The target is a transcriptional antiterminator from Paraglaciecola.

Target sequence: MKCAEQDYIEIACLYKLRVELLTKNDSRIEGVARDTKYNAHKQECIVIETIERLESVPLDTIIAMRALETNPHFTLLTFSS

Starting antibody Fv, numbered sequentially along each chain: VH: QVQLVQSGAEVKKPGASVKVSCKASGYTFTDHFMHWVRQAPGQGLEWIGKIDPEDGETHFNQKFEDRATLTVDRSTSTVYMELSSLRSEDTAVYYCAKAENLAMDYWGQGTTVTVSS VL: DIQMTQSPSSLSASVGDRVTITCRTSGNVYGYFAWYQQKPGKAPKLLIYNADNLEDAVPSRFSGSGSGTDYTLTISSLQPEDFATYYCQHAYTSPQTFGGGTKVEIK

Predicted starting complex, target first:
């Protein structure tokens, strides 16, 4: 993940933006960006608060992030890897 | 420099199969999906499917799902598309294309497949 | 499946004209949208991704806009080398589909 792409992950968490993530297996995960942390496999993850649970999504599996509310930072981001 | 080099033109009879190769270079092969798109003479573009070269997982347009097979050889950075039970309406140029930003940023030169009796 | 209605199917314009090509989708694609140029006998070439991002080395006279179900490719000042067919494409859900194309003829 490029430095500029990581900055937007940080922005989403900082402002607790409601986002939809698209992962490489064509799954979608919707919720509030809370924080980043490392999982047991030492992969950096974004923590998404869904309706049912907190989900940790490895950053290297994310191919797109879409803001679900208007904000001054982004609407749709695609990740190059 | 990204390059996708496809195998040469094929002439087939109805009912046969065709296997087209796409050799990638100039980027990390396993980091990007590879798409397959076809174009019949004088017609538009039709998406066939995509493959993740890292694990071989495939996603298809349902129109082709029962006849198309996508495979990968990681050791040669090559993706293969096989289409079986060929019909005359399968006559087209077949393209492989590298994914970037959910778009297709680099395309192979195309492989003409002609199906005639 | 999301259907793509591209218009016009063809157009003729003079060098220097502003050209607008539109694509309407049957469902919201949320900016997961791309535009391609194809010249006869050649593979398509990516122009625009994510609805409004210009691909590297594409001239700045090309721009994309739109949201929801309505997307537009604009060529601000048509050049002789812009003779081609243009295709829209969504990347929101499977299957990814293309518009029917717009053939641009320069006079």
């Amino acid at each position: 993940m490029k430095c500029a792409e990581q900055d937007y992950i940080e922005i989403a968490c900082l402002y607790k933006l409601r986002v939809e993530l698209l992962t490489k297996n064509d799954s979608r995960i919707e919720g509030v960006a809370r924080d980043t942390k490392y999982n047991a496999h030492k992969q950096e993850c974004i923590v998404i608060e869904t309706i049912e649970r907190l989900e940790s999504v490895p950053l290297d599996t994310i191919i797109a992030m879409r803001a679900l509310e208007t904000n001054p930072h982004f609407t749709l981001l695609t990740f190059s890897s | 420099q990204v390059q996708l080099v496809q195998s040469g033109a094929e002439v087939k009879k109805p009912g046969a199969s065709v296997k087209v190769s796409c050799k990638a270079s100039g980027y990390t092969f396993t980091d990007h999906f590879m798409h397959w798109v076809r174009q019949a003479p004088g017609q538009g573009l039709e998406w066939i499917g995509k493959i993740d070269p890292e694990d071989g997982e495939t996603h298809f347009n349902q129109k082709f799902e029962d006849r198309a097979t996508l495979t990968v050889d990681r050791s040669t950075s090559t993706v293969y598309m096989e289409l079986s039970s060929l019909r005359s309406e399968d006559t087209a140029v077949y393209y492989c294309a590298k994914a970037e930003n959910l778009a297709m940023d680099y395309w192979g030169q195309g492989t003409t497949v002609t199906v005639s009796s | 499946d999301i259907q793509m209605t591209q218009s016009p199917s063809s157009l003729s314009a003079s060098v220097g004209d502003r050209v607008t090509i539109t694509c309407r989708t049957s469902g919201n694609v949320y900016g997961y949208f791309a535009w391609y140029q194809q010249k006869p006998g050649k593979a398509p070439k990516l122009l625009i991704y994510n609805a409004d991002n210009l691909e590297d080395a594409v001239p700045s006279r090309f721009s994309g806009s739109g949201s929801g179900t309505d997307y537009t490719l604009t060529i601000s000042s048509l050049q002789p080398e812009d003779f081609a067919t243009y295709y829209c494409q969504h990347a929101y859900t499977s299957p990814q589909t293309f518009g029917g194309g717009t053939k641009v003829e320069i006079k």

All structures and binding outcomes described here are computed predictions, not laboratory measurements.

The first mutant changes heavy Asp31 to Asn, Asp52 to Thr and Asn101 to Tyr, and is predicted to bind far worse than the starting template. Both aspartates only graze the target, whereas heavy Asn101 in CDR-H3 hydrogen-bonds to target Thr78. Tyrosine may be too bulky there, but the mutant has no reliable pose to confirm this.

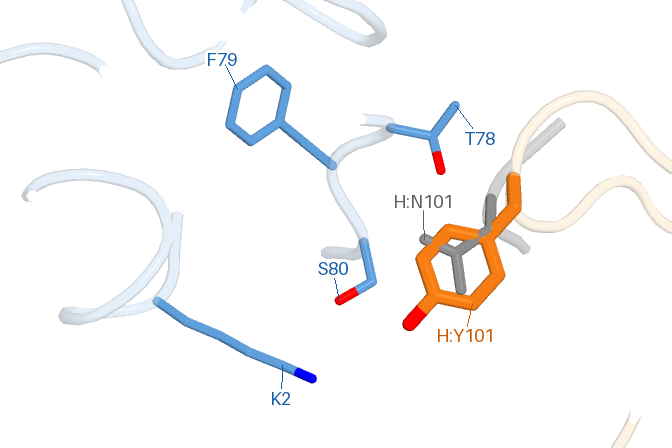
Heavy Asn101 to Tyr near target Thr78, Phe79 and Ser80, with the old side chain gray, the new one orange and target residues blue. Throughout, dashed lines are the polar contacts of just the one model drawn; the text follows the consensus of the predictions, so the two can differ.

Heavy Asp31 to Thr, alone, ranks about level with the template. Either side chain merely brushes target Ser81, suggesting that this CDR-H1 position does not need its charge. The template keeps aspartate.

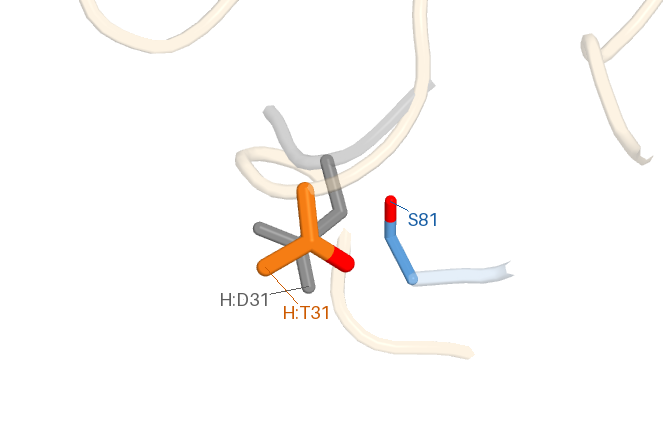
Heavy Asp31 to Thr beside target Ser81.

Combining heavy Asn101 to Gln and Leu102 to Phe with light Tyr32 to Phe and Thr93 to Asn is expected to hurt greatly. Heavy Leu102 nestles against target Leu22, Ile63 and Thr78, where a rigid ring may not fit, and the longer glutamine could misplace the hydrogen bond to Thr78. The new contacts are too uncertain to test either idea.

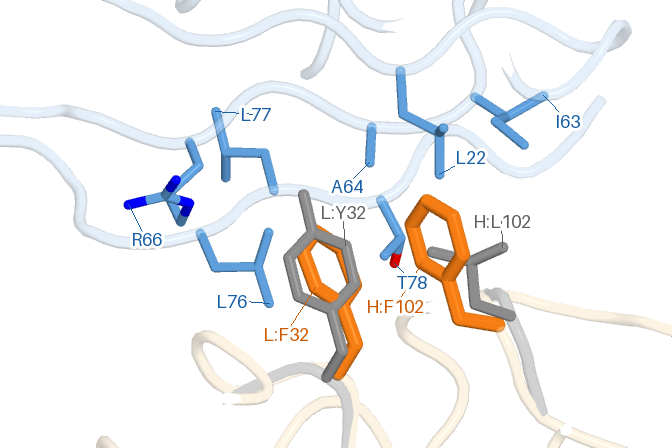
Heavy Leu102 to Phe and light Tyr32 to Phe, overlaid on the template's pose near target Leu22, Ile63, Ala64 and Leu76.

With light Tyr30 to Asn, Gly31 to Arg and Tyr92 to Met, the mutant comes out far behind in the prediction. The two tyrosines lie against target Arg66 and Arg28, respectively. Removing rings that suit arginine while adding positive charge nearby is a plausible cause, although the mutant cannot be placed with confidence.

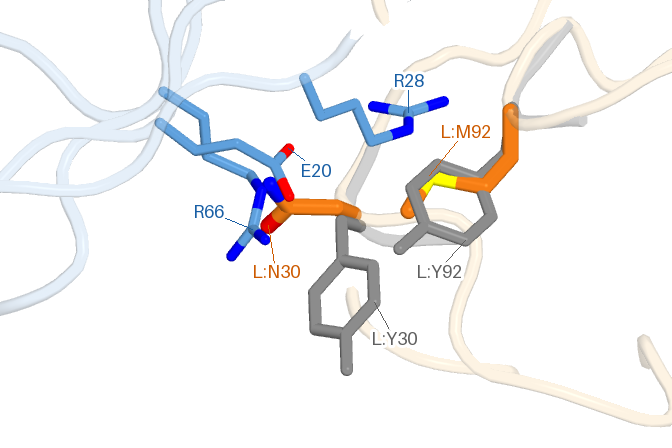
Light Tyr92 to Met and Tyr30 to Asn, overlaid on the template's pose near target Glu20, Arg28 and Arg66.

The next mutant takes heavy Asp31 to Thr, Asp52 to Trp and Asn101 to Lys, plus light Thr93 to Asn, and is predicted to bind far better. Heavy Trp52 in CDR-H2 rests against target Lys24 and Ser81, where aspartate hardly reached Lys24. Heavy Lys101 hydrogen-bonds through its backbone to target Thr78 and the backbone of Phe79. Nearby, heavy His32 meets target Ser80, and heavy Phe33 gains contact with target Ile63 and a main-chain hydrogen bond with Ser81.

Heavy Thr31, neutral on its own, stays peripheral, and light Asn93 makes no lasting contact. The gain therefore probably reflects a closer fit along the target's C-terminal strand, though no single substitution can be credited. All four enter the template.

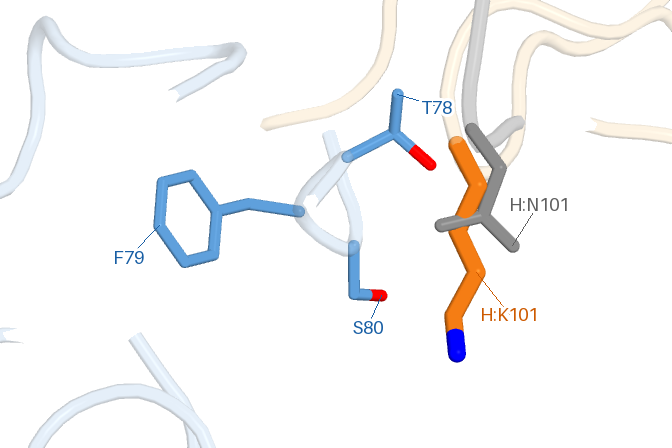
Heavy Asn101 to Lys beside target Thr78, Phe79 and Ser80.

Changing heavy Asp55 to Leu, Glu57 to Asn and His59 to Tyr, along with light Tyr30 to Thr, ranks far worse than this new template. Both CDR-H2 acids form salt bridges with target Lys24, and heavy His59 hydrogen-bonds to that residue's backbone and to target Asp26. No dependable pose emerges, but neutral replacements cannot keep the salt bridges, which may explain part of the loss.

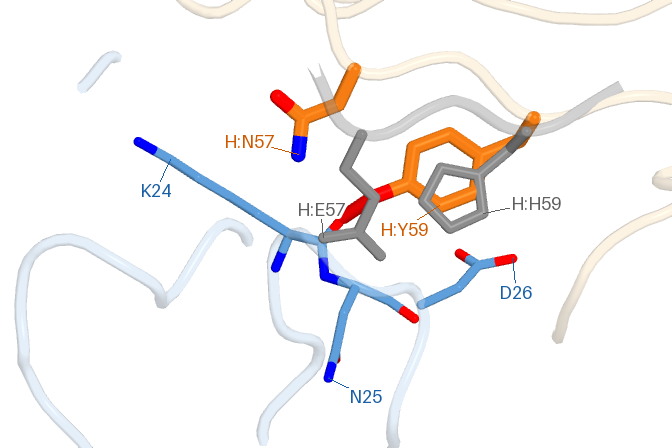
Heavy His59 to Tyr and Glu57 to Asn near target Lys24, Asn25 and Asp26.

A mutant carrying heavy Glu57 to Phe with light Gly31 to Ala and Tyr32 to Arg is expected to be a much weaker binder. It gives up a salt bridge to target Lys24 and puts a charge where light Tyr32 covers target Ala64 and Leu76. That nonpolar patch probably suits arginine poorly, though the new arrangement is unresolved.

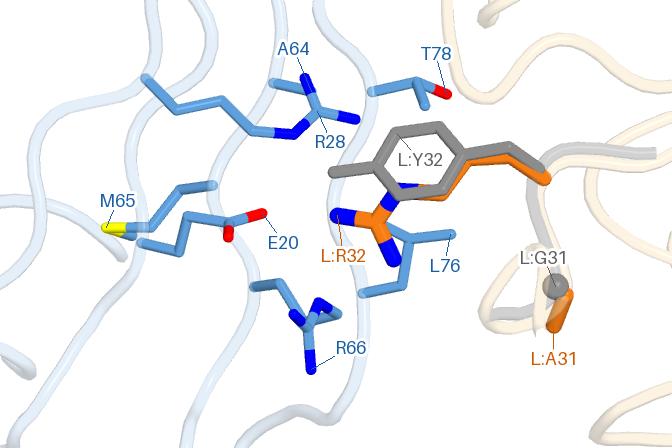
Light Tyr32 to Arg and Gly31 to Ala, overlaid on the template's pose near target Ala64, Arg66 and Leu76.

Heavy Phe33 to Tyr, together with light Tyr32 to Leu and Ser94 to Arg, ranks far worse. In the template, heavy Phe33 contacts target Lys24 and Ile63, and light Ser94 hydrogen-bonds to target Asp26. Arginine could in principle pair with that acid but may be too long, while leucine offers less surface than the ring it replaces. Without a trustworthy pose, the cause stays open.

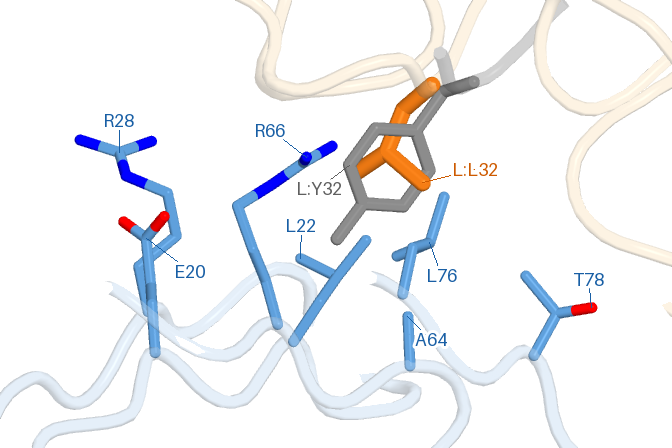
Light Tyr32 to Leu near target Ala64, Arg66 and Leu76.

Light Gln96 to Trp, a single substitution in CDR-L3, comes out ahead in the prediction and joins the template. Neither residue holds a contact with the target. Elsewhere, heavy Lys101 settles against target Phe79, while heavy Phe33 and Leu102 lose target Ile63 and heavy Glu57 loses target Asn25. These shifts do not clearly explain the gain; the indole may support the loops from within the antibody.

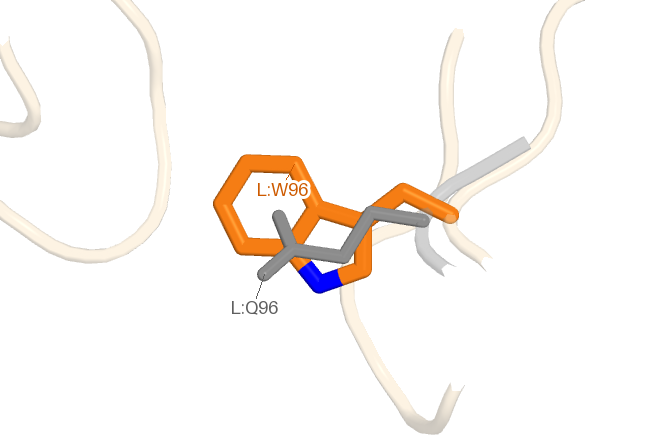
Light Gln96 to Trp, with no target residue close enough to draw.

Substituting heavy Phe33 to Leu and Lys101 to Val, with light Tyr32 to Trp and Asn50 to Asp, is expected to hurt badly. Heavy Phe33, heavy Lys101 and light Asn50 all hydrogen-bond to the target stretch from Thr78 to Ser81. Branched valine might distort the backbone pairing, and aspartate lacks asparagine's side-chain donor, but the mutant's placement is too doubtful to tell.

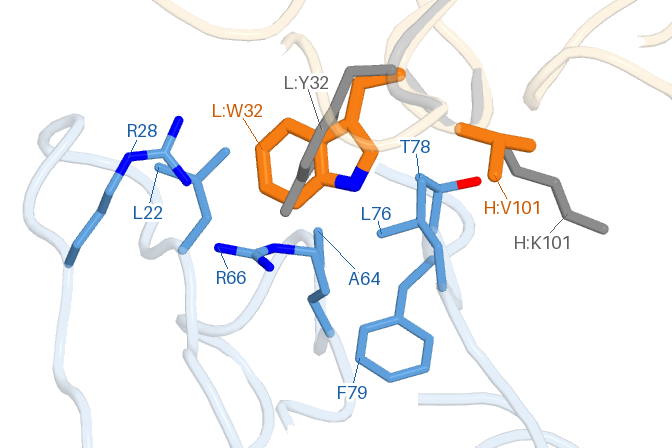
Light Tyr32 to Trp and heavy Lys101 to Val, overlaid on the template's pose near target Ala64, Leu76, Thr78 and Phe79.

Light Tyr30 to Phe leaves predicted binding about the same. Both rings lean on target Arg66, so the hydroxyl appears dispensable. Tyrosine stays in the template.

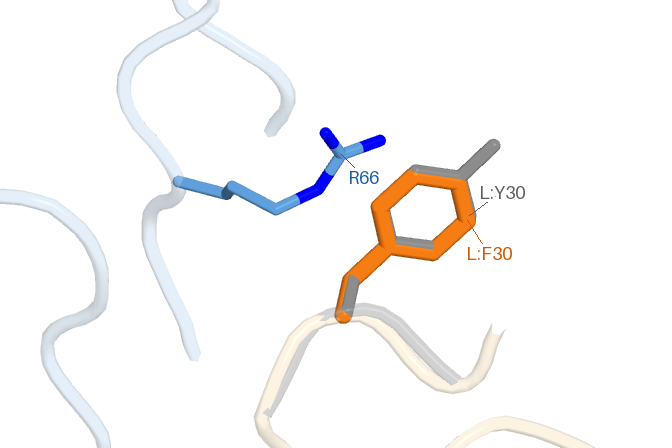
Light Tyr30 to Phe beside target Arg66.

Heavy Lys101 to Leu with light Tyr30 to Gln and Tyr92 to Glu is predicted to bind far worse. The rings against target Arg66 and Arg28 are again removed, and no convincing pose results. Offering an acid to these arginines does not rescue the combination, perhaps because aromatic packing matters more, although the heavy substitution may also contribute.

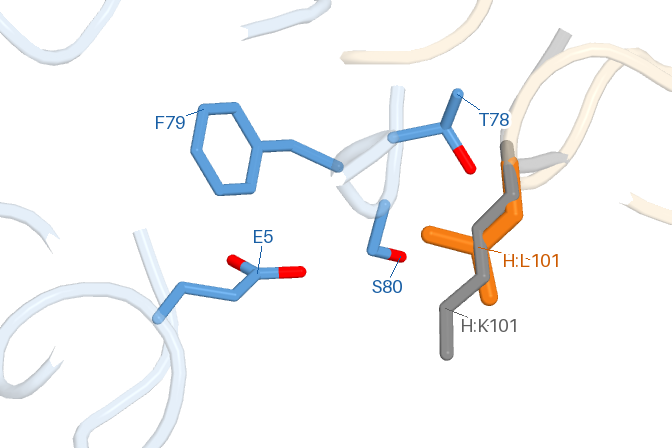
Heavy Lys101 to Leu, overlaid on the template's pose near target Thr78, Phe79 and Ser80.

Heavy Asp replaces Glu100 in a mutant that also changes light Gly31 to Leu and Tyr32 to Phe, a combination expected to help. Light Leu31 lies against target Thr75 and Leu76, where glycine only skimmed Leu76, and light Phe32 still covers target Ala64 and Leu76. Heavy Asp100 keeps the hydrogen bond to target Ser80 with less packing, while heavy Lys101 and Leu102 lose packing against target Phe79 and Leu22, respectively. The added nonpolar contact in CDR-L1 is a likely but unisolated cause. All three substitutions are carried forward.

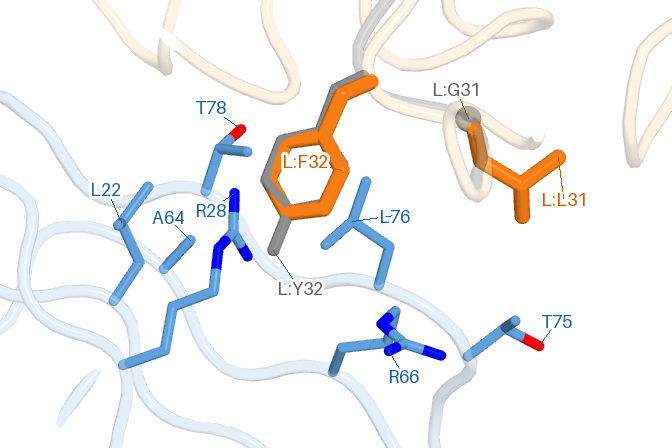
Light Tyr32 to Phe and Gly31 to Leu near target Ala64, Thr75 and Leu76.

Returning heavy Asp100 to Glu and light Leu31 to Gly, while changing light Tyr30 to Lys, ranks worse. The heavy-chain packing just lost comes back, but the leucine's contacts with target Thr75 and Leu76 go, and light Lys30 puts a positive charge close to target Arg66. Lost surface and repulsion could both contribute.

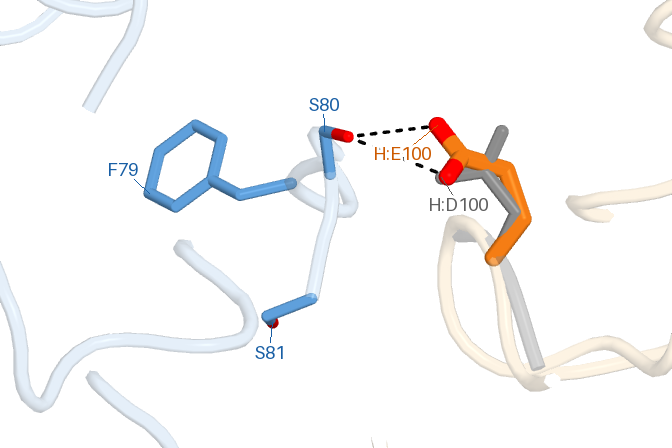
Heavy Asp100 to Glu beside target Phe79, Ser80 and Ser81.

A mutant with heavy Lys101 to Arg and light Phe32 to Ile and Asn93 to Ile falls far behind in the prediction. Heavy Arg101 preserves the backbone hydrogen bonds, and light 93 remains marginal beside target Arg28. However, light Ile32 no longer reaches target Ala64, and light Leu31 loses target Thr75. Poorer CDR-L1 packing may thus be responsible, despite a new hydrogen bond from light Tyr92 to target Glu20.

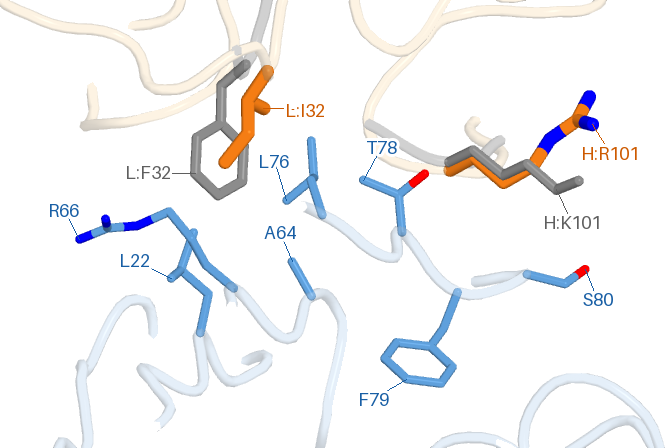
Heavy Lys101 to Arg and light Phe32 to Ile near target Ala64, Leu76, Thr78 and Phe79.

The best design carries heavy Thr31, Trp52, Asp100 and Lys101 with light Leu31, Phe32, Asn93 and Trp96. Its interface is confidently modelled, and it is expected to be a far stronger binder than the starting antibody.

Final sequence: VH: QVQLVQSGAEVKKPGASVKVSCKASGYTFTTHFMHWVRQAPGQGLEWIGKIWPEDGETHFNQKFEDRATLTVDRSTSTVYMELSSLRSEDTAVYYCAKADKLAMDYWGQGTTVTVSS VL: DIQMTQSPSSLSASVGDRVTITCRTSGNVYLFFAWYQQKPGKAPKLLIYNADNLEDAVPSRFSGSGSGTDYTLTISSLQPEDFATYYCQHAYNSPWTFGGGTKVEIK

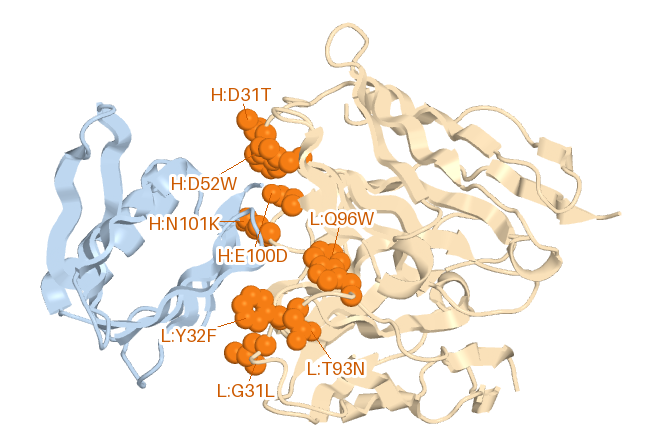
The final complex, with the target pale blue, the binder pale orange and side chains that differ from the start as orange spheres.

The predictions favor a binder that follows target Thr78 to Ser81 closely, with backbone hydrogen bonds from heavy Phe33 and Lys101, short polar side chains at heavy 100 and light 50, and leucine at heavy 102. Target Lys24 suits aromatics at heavy 33 and 52, while target Asp26 pairs with heavy Lys50 beside heavy His59. On the light chain, they favor leucine at 31 and a six-membered ring at 32 over target Leu76, aromatics at 30 and 92 against target Arg66 and Arg28, and tryptophan at 96 away from direct contact.

The predictions disfavor positive charge in CDR-L1, removal of its rings or that of light Tyr92, and loss of the acids at heavy 55 and 57. These cautions all come from mutants with several substitutions, so each is an inference.